# Fitting a nanobody to a molybdopterin synthase sulfur carrier

This site mixes greasy side chains with charged groups and stretches of loop backbone. A binder has to cover the nonpolar patches without stranding polar atoms that would otherwise bond to water. The target is the sulfur carrier subunit of molybdopterin synthase from Planctomycetota, and the binder is a nanobody. All structures and binding outcomes here are computational estimates, and none has been measured.

Target sequence: MVVQVLLFGPQARLVGSPSLPVEILEDRITAARVLATLAESVPQLAASLPASRLAVNHEFAESHTPIKPGDEVALIGMVSGG

Starting nanobody: QVQLVESGGGSVQAGGSLRLSCAASGVTSDLFAMGWFRQAPGKQREFVAAIFDPPGTTYYADSVKGRFTITRDNAKNTMYLQMDSLKPEDTAVYYCNADEDDEDDGPKMYWGQGTQVTVSS

Predicted starting complex, target first:
């Protein structure tokens, strides 16, 4: 499954894109799995990820929140580095 | 160049309301997101609320959810933050920001100059 993760603010600027595709080959994936994949594959976000949360379909997700095809997923940095 | 002009800050007693506005000018591409951050003295600038274009999807920090409402008038590139049931803990400089996806340079982020909100007991 490819999850398109929306970015905004400082994190979009650091990455150079308003979104990132995150490919996960598992049948069932969670918010925690998406965050782990971002940490592994996108070093530009490493410093900000501990202070970030995923939102799934307009609500901040918990670690176990499932992600389905077609879900809207966003990464929200809860603090700004300016 | 995109410029953001904030207005509506001020002083209010706890339980009161304020409405902030952020008008964007000089926009040459669509703004795919606009939002509010705030900074209290001695703290980092923290996320308050954001709105994504075009569906108007909104996100709120837990500390303001249910009390603050972000809206956007896409025709005017203007964003509003309605702040109800204000608490002294909401005292901060509020900064609007906007994100533009420039075809040549990628995402650009713009900040307003900030507007002071003071909530007294």
């Amino acid at each position: 499954m490819v999850v398109q993760v929306l970015l905004f603010g400082p994190q979009a600027r650091l990455v150079g894109s308003p979104s990132l595709p995150v490919e996960i080959l598992e049948d069932r994936i969670t918010a925690a799995r998406v965050l782990a994949t971002l940490a592994e594959s996108v070093p530009q976000l490493a410093a900000s990820l501990p202070a970030s949360r995923l939102a799934v379909n307009h609500e901040f997700a918990e670690s176990h929140t499932p992600i389905k095809p077609g879900d809207e997923v966003a990464l929200i940095g809860m603090v700004s580095g300016g | 160049q995109v410029q953001l002009v904030e207005s509506g800050g001020g002083s209010v007693q706890a339980g009161g309301s304020l409405r902030l506005s952020c008008a964007a000018s000089g926009v040459t591409s669509d703004l795919f997101a606009m939002g509010w951050f705030r900074q209290a003295p001695g703290k980092q600038r923290e996320f308050v609320a954001a709105i994504f274009d075009p569906p108007g999807t909104t996100y709120y920090a837990d500390s303001v959810k249910g009390r603050f409402t972000i809206t956007r008038d896409n025709a005017k590139n203007t964003m509003y933050l309605q702040m109800d049931s204000l608490k002294p803990e909401d005292t901060a400089v509020y900064y609007c920001n906007a994100d533009e996806d420039d075809e040549d340079d990628g995402p650009k982020m713009y900040w307003g100059q900030g507007t002071q909100v003071t909530v007294s007991s």

Numbering runs sequentially along each chain, without an antibody scheme. Each candidate is made from, and compared with, the best design so far, called the reference.

At the start, the binder's three variable loops (CDR1, CDR2 and CDR3) and its framework surround target F8. CDR2 also reaches target A55, H58 and I76, while the framework meets the target's tail at M78 and S80.

## Around the target's F8 loop and the H58 patch

Q: What happens with F32D in CDR1 and G106L in CDR3?

A: The candidate is predicted to bind worse. In the reference, binder F32 rests against target F8 and P18, while G106 only grazes target G16. The candidate has no reliable placement, so its contacts are unknown. Aspartate puts a charge beside nonpolar rings and leucine restricts a flexible backbone position, so either edit could be responsible.

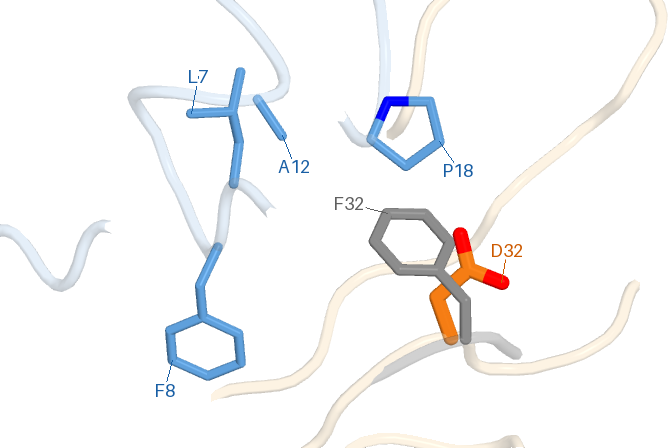
F32D near target L7, F8, A12 and P18, with the old side chain gray, the new one orange and target residues blue. In every panel, a dashed line is a polar contact in that particular model; the text follows the consensus of the predictions, so the two can differ.

Q: How does T57Q in CDR2 compare with the reference?

A: Predicted affinity is about the same. Binder T57 touches target H58. The longer glutamine keeps that contact and hydrogen-bonds to target E72, but binder Y59 loses touch with target I76. The gain and loss may cancel, and T57 stays.

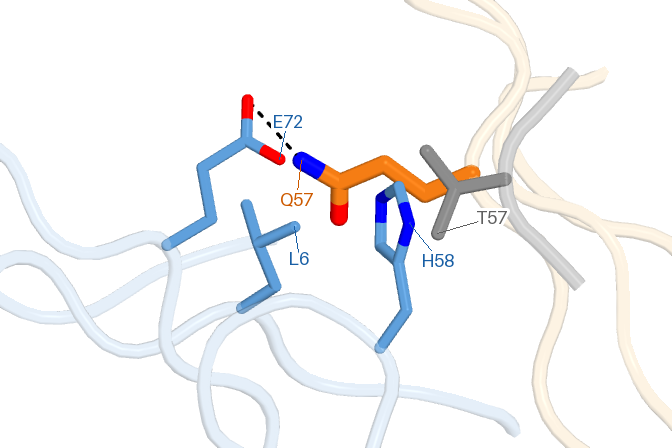
T57Q with target L6, H58 and E72.

Q: What is the effect of F32L in CDR1 together with Y59R in CDR2?

A: The predicted effect is negative. Binder Y59 ordinarily lies against target A55, H58 and I76 and hydrogen-bonds to E72. Arginine could in principle pair with that glutamate, but it lacks the broad ring, as does leucine at 32. No trustworthy complex emerges, and the two edits cannot be judged separately.

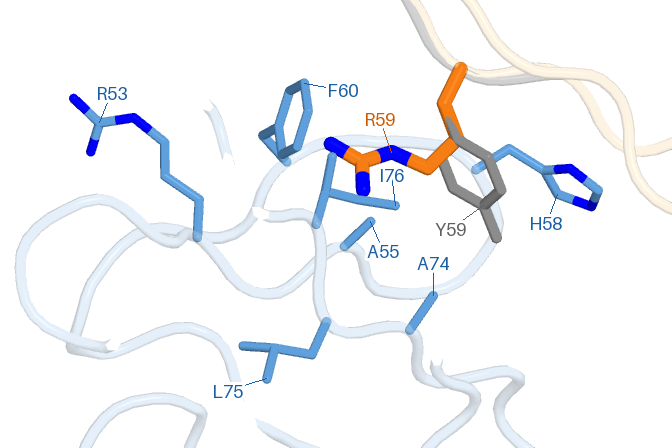
Y59R overlaid on the reference pose, with target R53, A55, H58, F60, A74, L75 and I76.

Q: How does the CDR2 pair F52V and Y59N fare?

A: It is predicted to weaken binding. Binder F52 contacts target F8, and Y59 covers the patch around target H58. Both replacements are much smaller, so lost nonpolar coverage is a plausible cause, although the candidate's pose is too uncertain to confirm it.

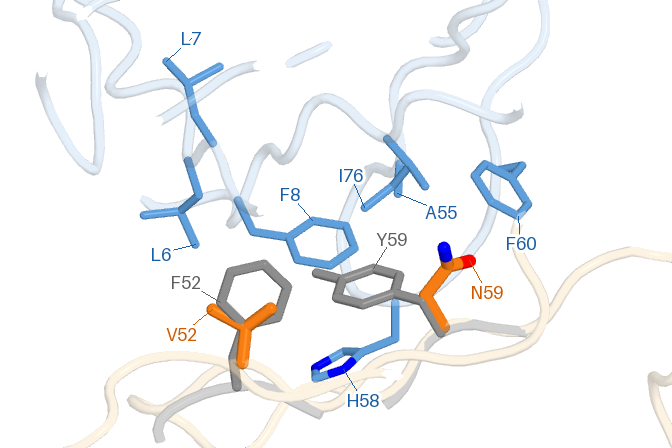
Y59N and F52V overlaid on the reference pose, with target L6, L7, F8, A55, H58, F60 and I76.

Q: What does D99G do in CDR3?

A: Predicted affinity decreases. Binder D99 touches target F8 and hydrogen-bonds to the backbone of G9. Glycine has no side chain for either job and may also loosen CDR3. The new pose is unresolved, but this single edit suggests that the aspartate helps hold the two loops together.

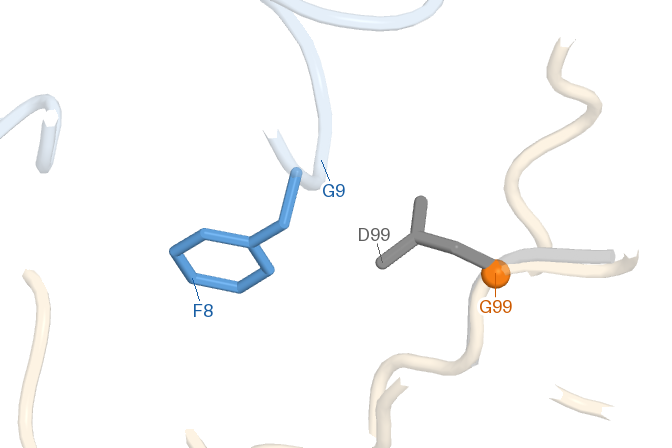
D99G overlaid on the reference pose, with target F8 and G9.

Q: What follows from F32Y in CDR1?

A: The predicted effect is roughly neutral. Tyrosine keeps phenylalanine's contact with target P18, gives up the one with F8, and hydrogen-bonds to the backbone of L7. The position appears to accept either ring, and the reference keeps F32.

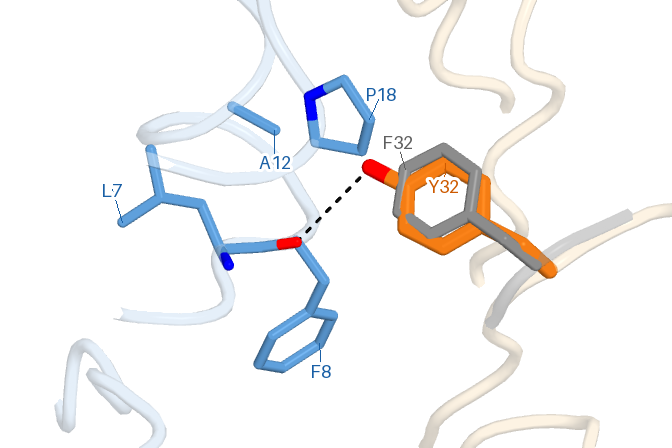
F32Y with target L7, F8, A12 and P18.

## The short helix and its neighbors

Q: How does P107V in CDR3 affect the design?

A: It is predicted to bind better. Binder P107 lies along target A12, G16, S17 and P18. Valine keeps these neighbors and also reaches R13 in the helix. Its branched side chain probably covers this surface more fully, though releasing proline's backbone constraint could also contribute. The candidate becomes the reference.

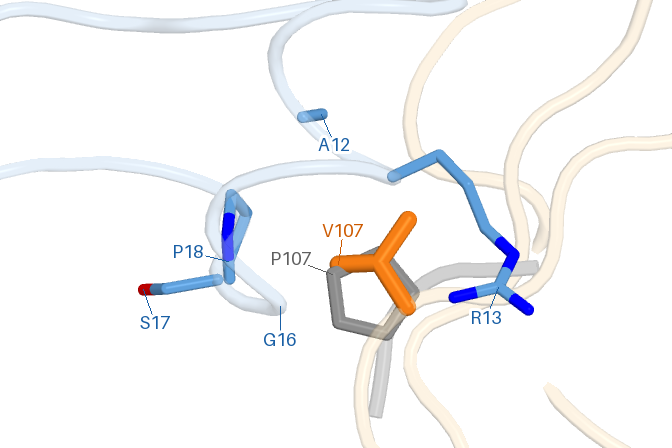
P107V with target A12, R13, G16, S17 and P18.

Q: What comes of A33L in CDR1?

A: Predicted affinity decreases sharply. Binder A33 sits directly against target F8, and with leucine there the model finds no convincing arrangement. Both side chains are nonpolar, so size is the likely problem: a space suited to a methyl group may have no room for leucine.

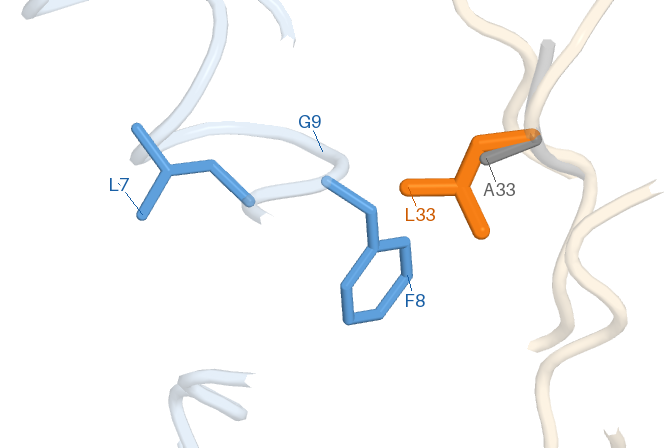
A33L overlaid on the reference pose, with target L7, F8 and G9.

## CDR2 and the strand edges

Q: What results from combining F32V in CDR1 with Y59N in CDR2?

A: The candidate is predicted to bind far worse. In this reference, binder F32 touches target P18, while Y59 spans target A55, H58, A74 and I76 and bonds to E72. Shrinking both rings plausibly leaves these surfaces uncovered. With no dependable pose and two simultaneous edits, the share of each is unknown.

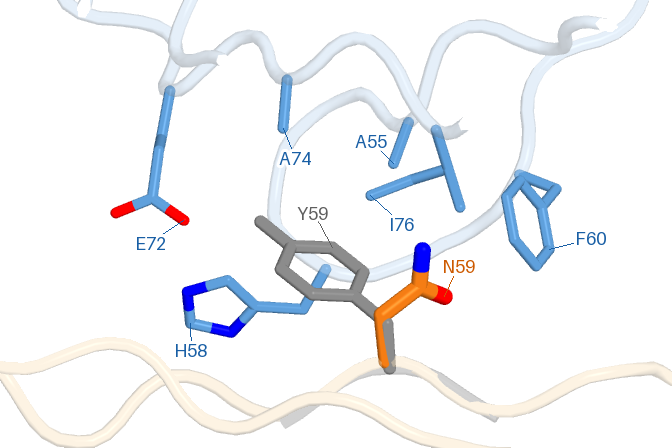
Y59N overlaid on the reference pose, with target A55, H58, F60, E72, A74 and I76.

Q: What does F52R in CDR2 do?

A: The predicted effect is positive. Binder F52 touches target L6, L7 and F8. Arginine still lies against L6 and F8, and adds hydrogen bonds to the backbone of L7 and P18. Its long stem appears to serve as a nonpolar surface while its tip satisfies backbone carbonyls.

The surroundings shift too: binder Y59 gains contact with target F8, F37 and F47 lose it, and V107 leaves target P18. R52 is carried forward with V107.

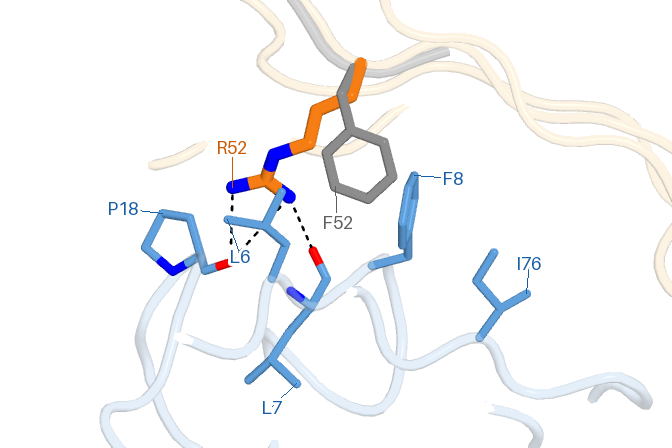
F52R with target L6, L7, F8, P18 and I76.

Q: How does M109E in CDR3 compare?

A: Predicted affinity is essentially unchanged. Like methionine, glutamate contacts target G9 and P10, and it adds a salt bridge to R13. The cost of taking water away from the charges may offset their attraction. M109 remains in the reference.

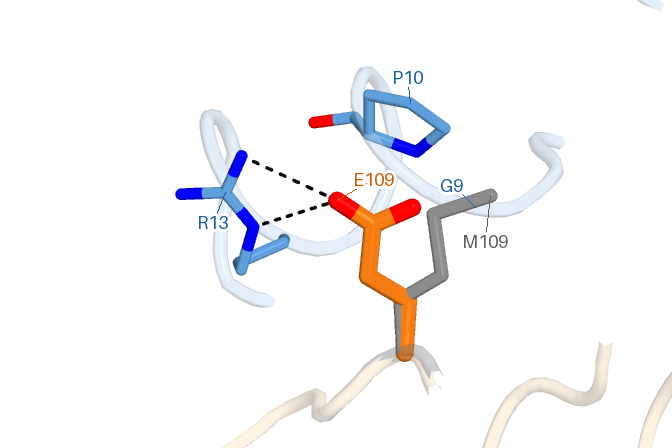
M109E with target G9, P10 and R13.

Q: What happens when CDR2 receives R52T and Y59L?

A: The pair is predicted to weaken binding greatly. Threonine retains only target F8, losing arginine's contact with L6 and its backbone hydrogen bonds. Leucine still touches target A55, H58 and I76, but loses F8, A74 and the bond to E72. Binder A50 also parts from target F8. Both shorter side chains give up packing and polar bonds, so either may contribute.

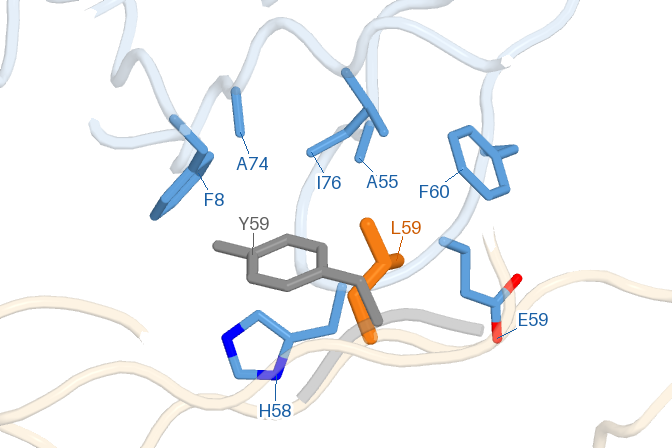
Y59L with target F8, A55, H58, E59, F60, A74 and I76.

## CDR1 and the surroundings of target F8

Q: What is the effect of S29G in CDR1?

A: Predicted affinity increases. Neither serine nor glycine makes a lasting contact with the target, so the contacts do not explain the result. Glycine might let CDR1 adopt a more suitable shape, but that is conjecture. G29 joins the reference.

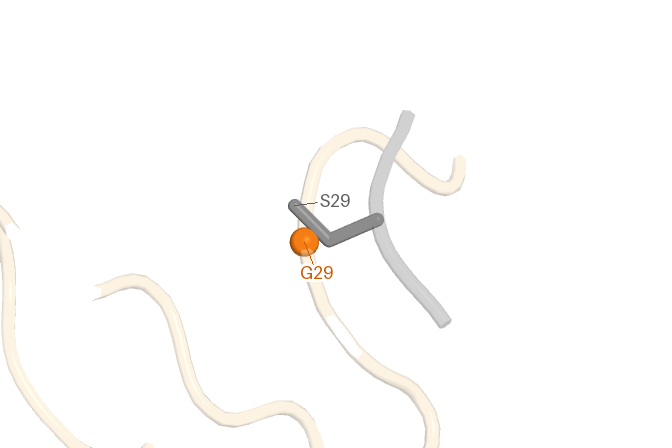
S29G, with no target residue near enough to be drawn.

Q: How does R52A in CDR2 fare?

A: The predicted effect is strongly negative. Alanine still touches target F8, but loses L6 and the hydrogen bonds to the backbone of L7 and P18. Binder A50 loses contact with target F8 as D99 gains it. This edit isolates position 52 and suggests that it needs a long reach, consistent with the candidates carrying valine or threonine there.

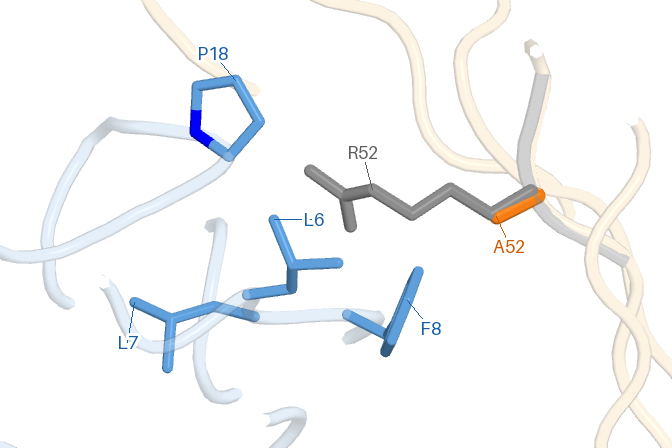
R52A with target L6, L7, F8 and P18.

Q: What follows from F32M in CDR1 with Y59K in CDR2?

A: The candidate is predicted to bind much worse. Flexible chains replace the binder ring beside target P18 and the one spanning target F8, A55, H58, A74 and I76. Lysine could complement target E72, yet no credible pose results. Flat, rigid side chains may suit these sites better, though the pairing hides which edit matters more.

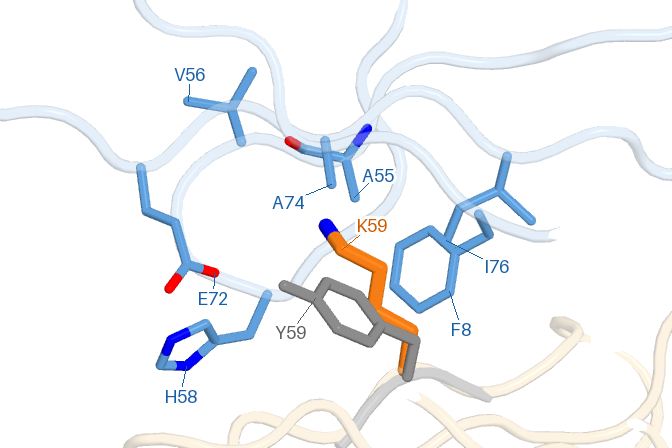
Y59K overlaid on the reference pose, with target F8, A55, V56, H58, E72, A74 and I76.

Q: What do A50L in CDR2 and V107I in CDR3 do together?

A: They are predicted to strengthen binding. Leucine keeps alanine's contact with target F8 and extends to I76. Isoleucine has the same neighbors as valine: target A12, R13, G16 and S17. Meanwhile, binder R52 trades its backbone hydrogen bonds for a salt bridge with target E72, and Y59 leaves target F8. Fuller nonpolar packing and the new charge pair may both help, but neither edit is tested alone. Both are kept.

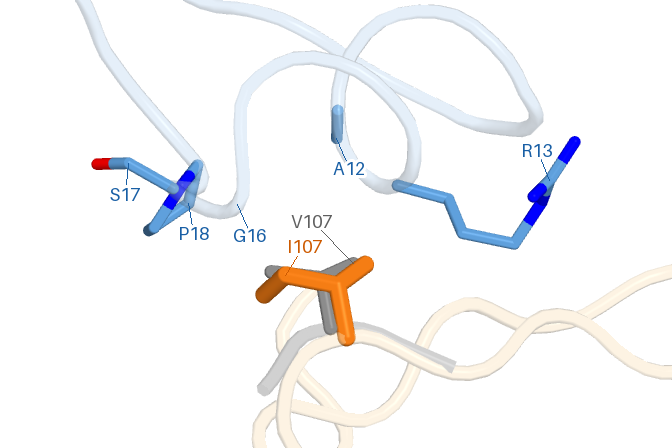
V107I with target A12, R13, G16, S17 and P18.

## What this target wants

The best design carries S29G, A50L, F52R and P107I. It has a confidently modelled interface and is predicted to bind far better than the starting nanobody.

Final nanobody: QVQLVESGGGSVQAGGSLRLSCAASGVTGDLFAMGWFRQAPGKQREFVALIRDPPGTTYYADSVKGRFTITRDNAKNTMYLQMDSLKPEDTAVYYCNADEDDEDDGIKMYWGQGTQVTVSS

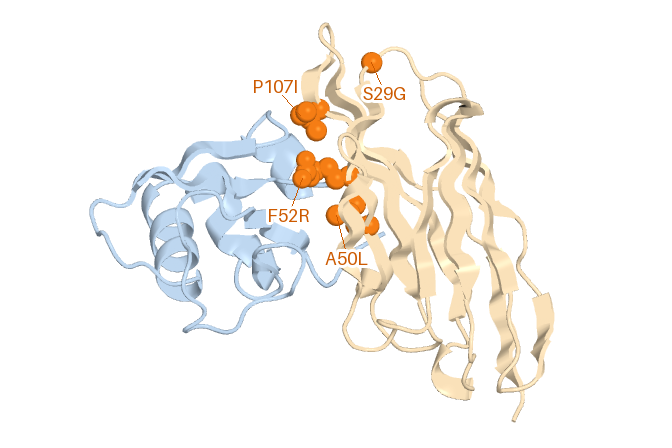
The whole final complex, with the target pale blue, the binder pale orange and side chains that differ from the start as orange spheres.

The predictions favor a fitted enclosure around target F8: a small side chain at binder 33, aspartate at 99 to bond with the target backbone, and arginine at 52, whose stem covers target L6 and F8 while its tip finds a polar partner. They also favor a branched nonpolar residue at 107 against the target helix, and glycine at 29 for unclear reasons. Leucine at 50, bridging target F8 and I76, is supported only in combination with I107.

An aromatic ring at binder 32 and tyrosine at 59 are the safer choices, although their nonaromatic replacements appear only in paired edits. The unedited framework also carries the modelled interface. Binder R45 and F47 make backbone hydrogen bonds with target S80 and M78, F37 and W111 lie against the tail, and D62 and K65 pair with target R53 and E59.

The predictions argue against bulk at binder 33, glycine at 99, a short side chain at 52, and removing both rings at 32 and 59. An added polar bond is no guarantee of a gain: those introduced at 32, 57 and 109 leave predicted affinity about where it was.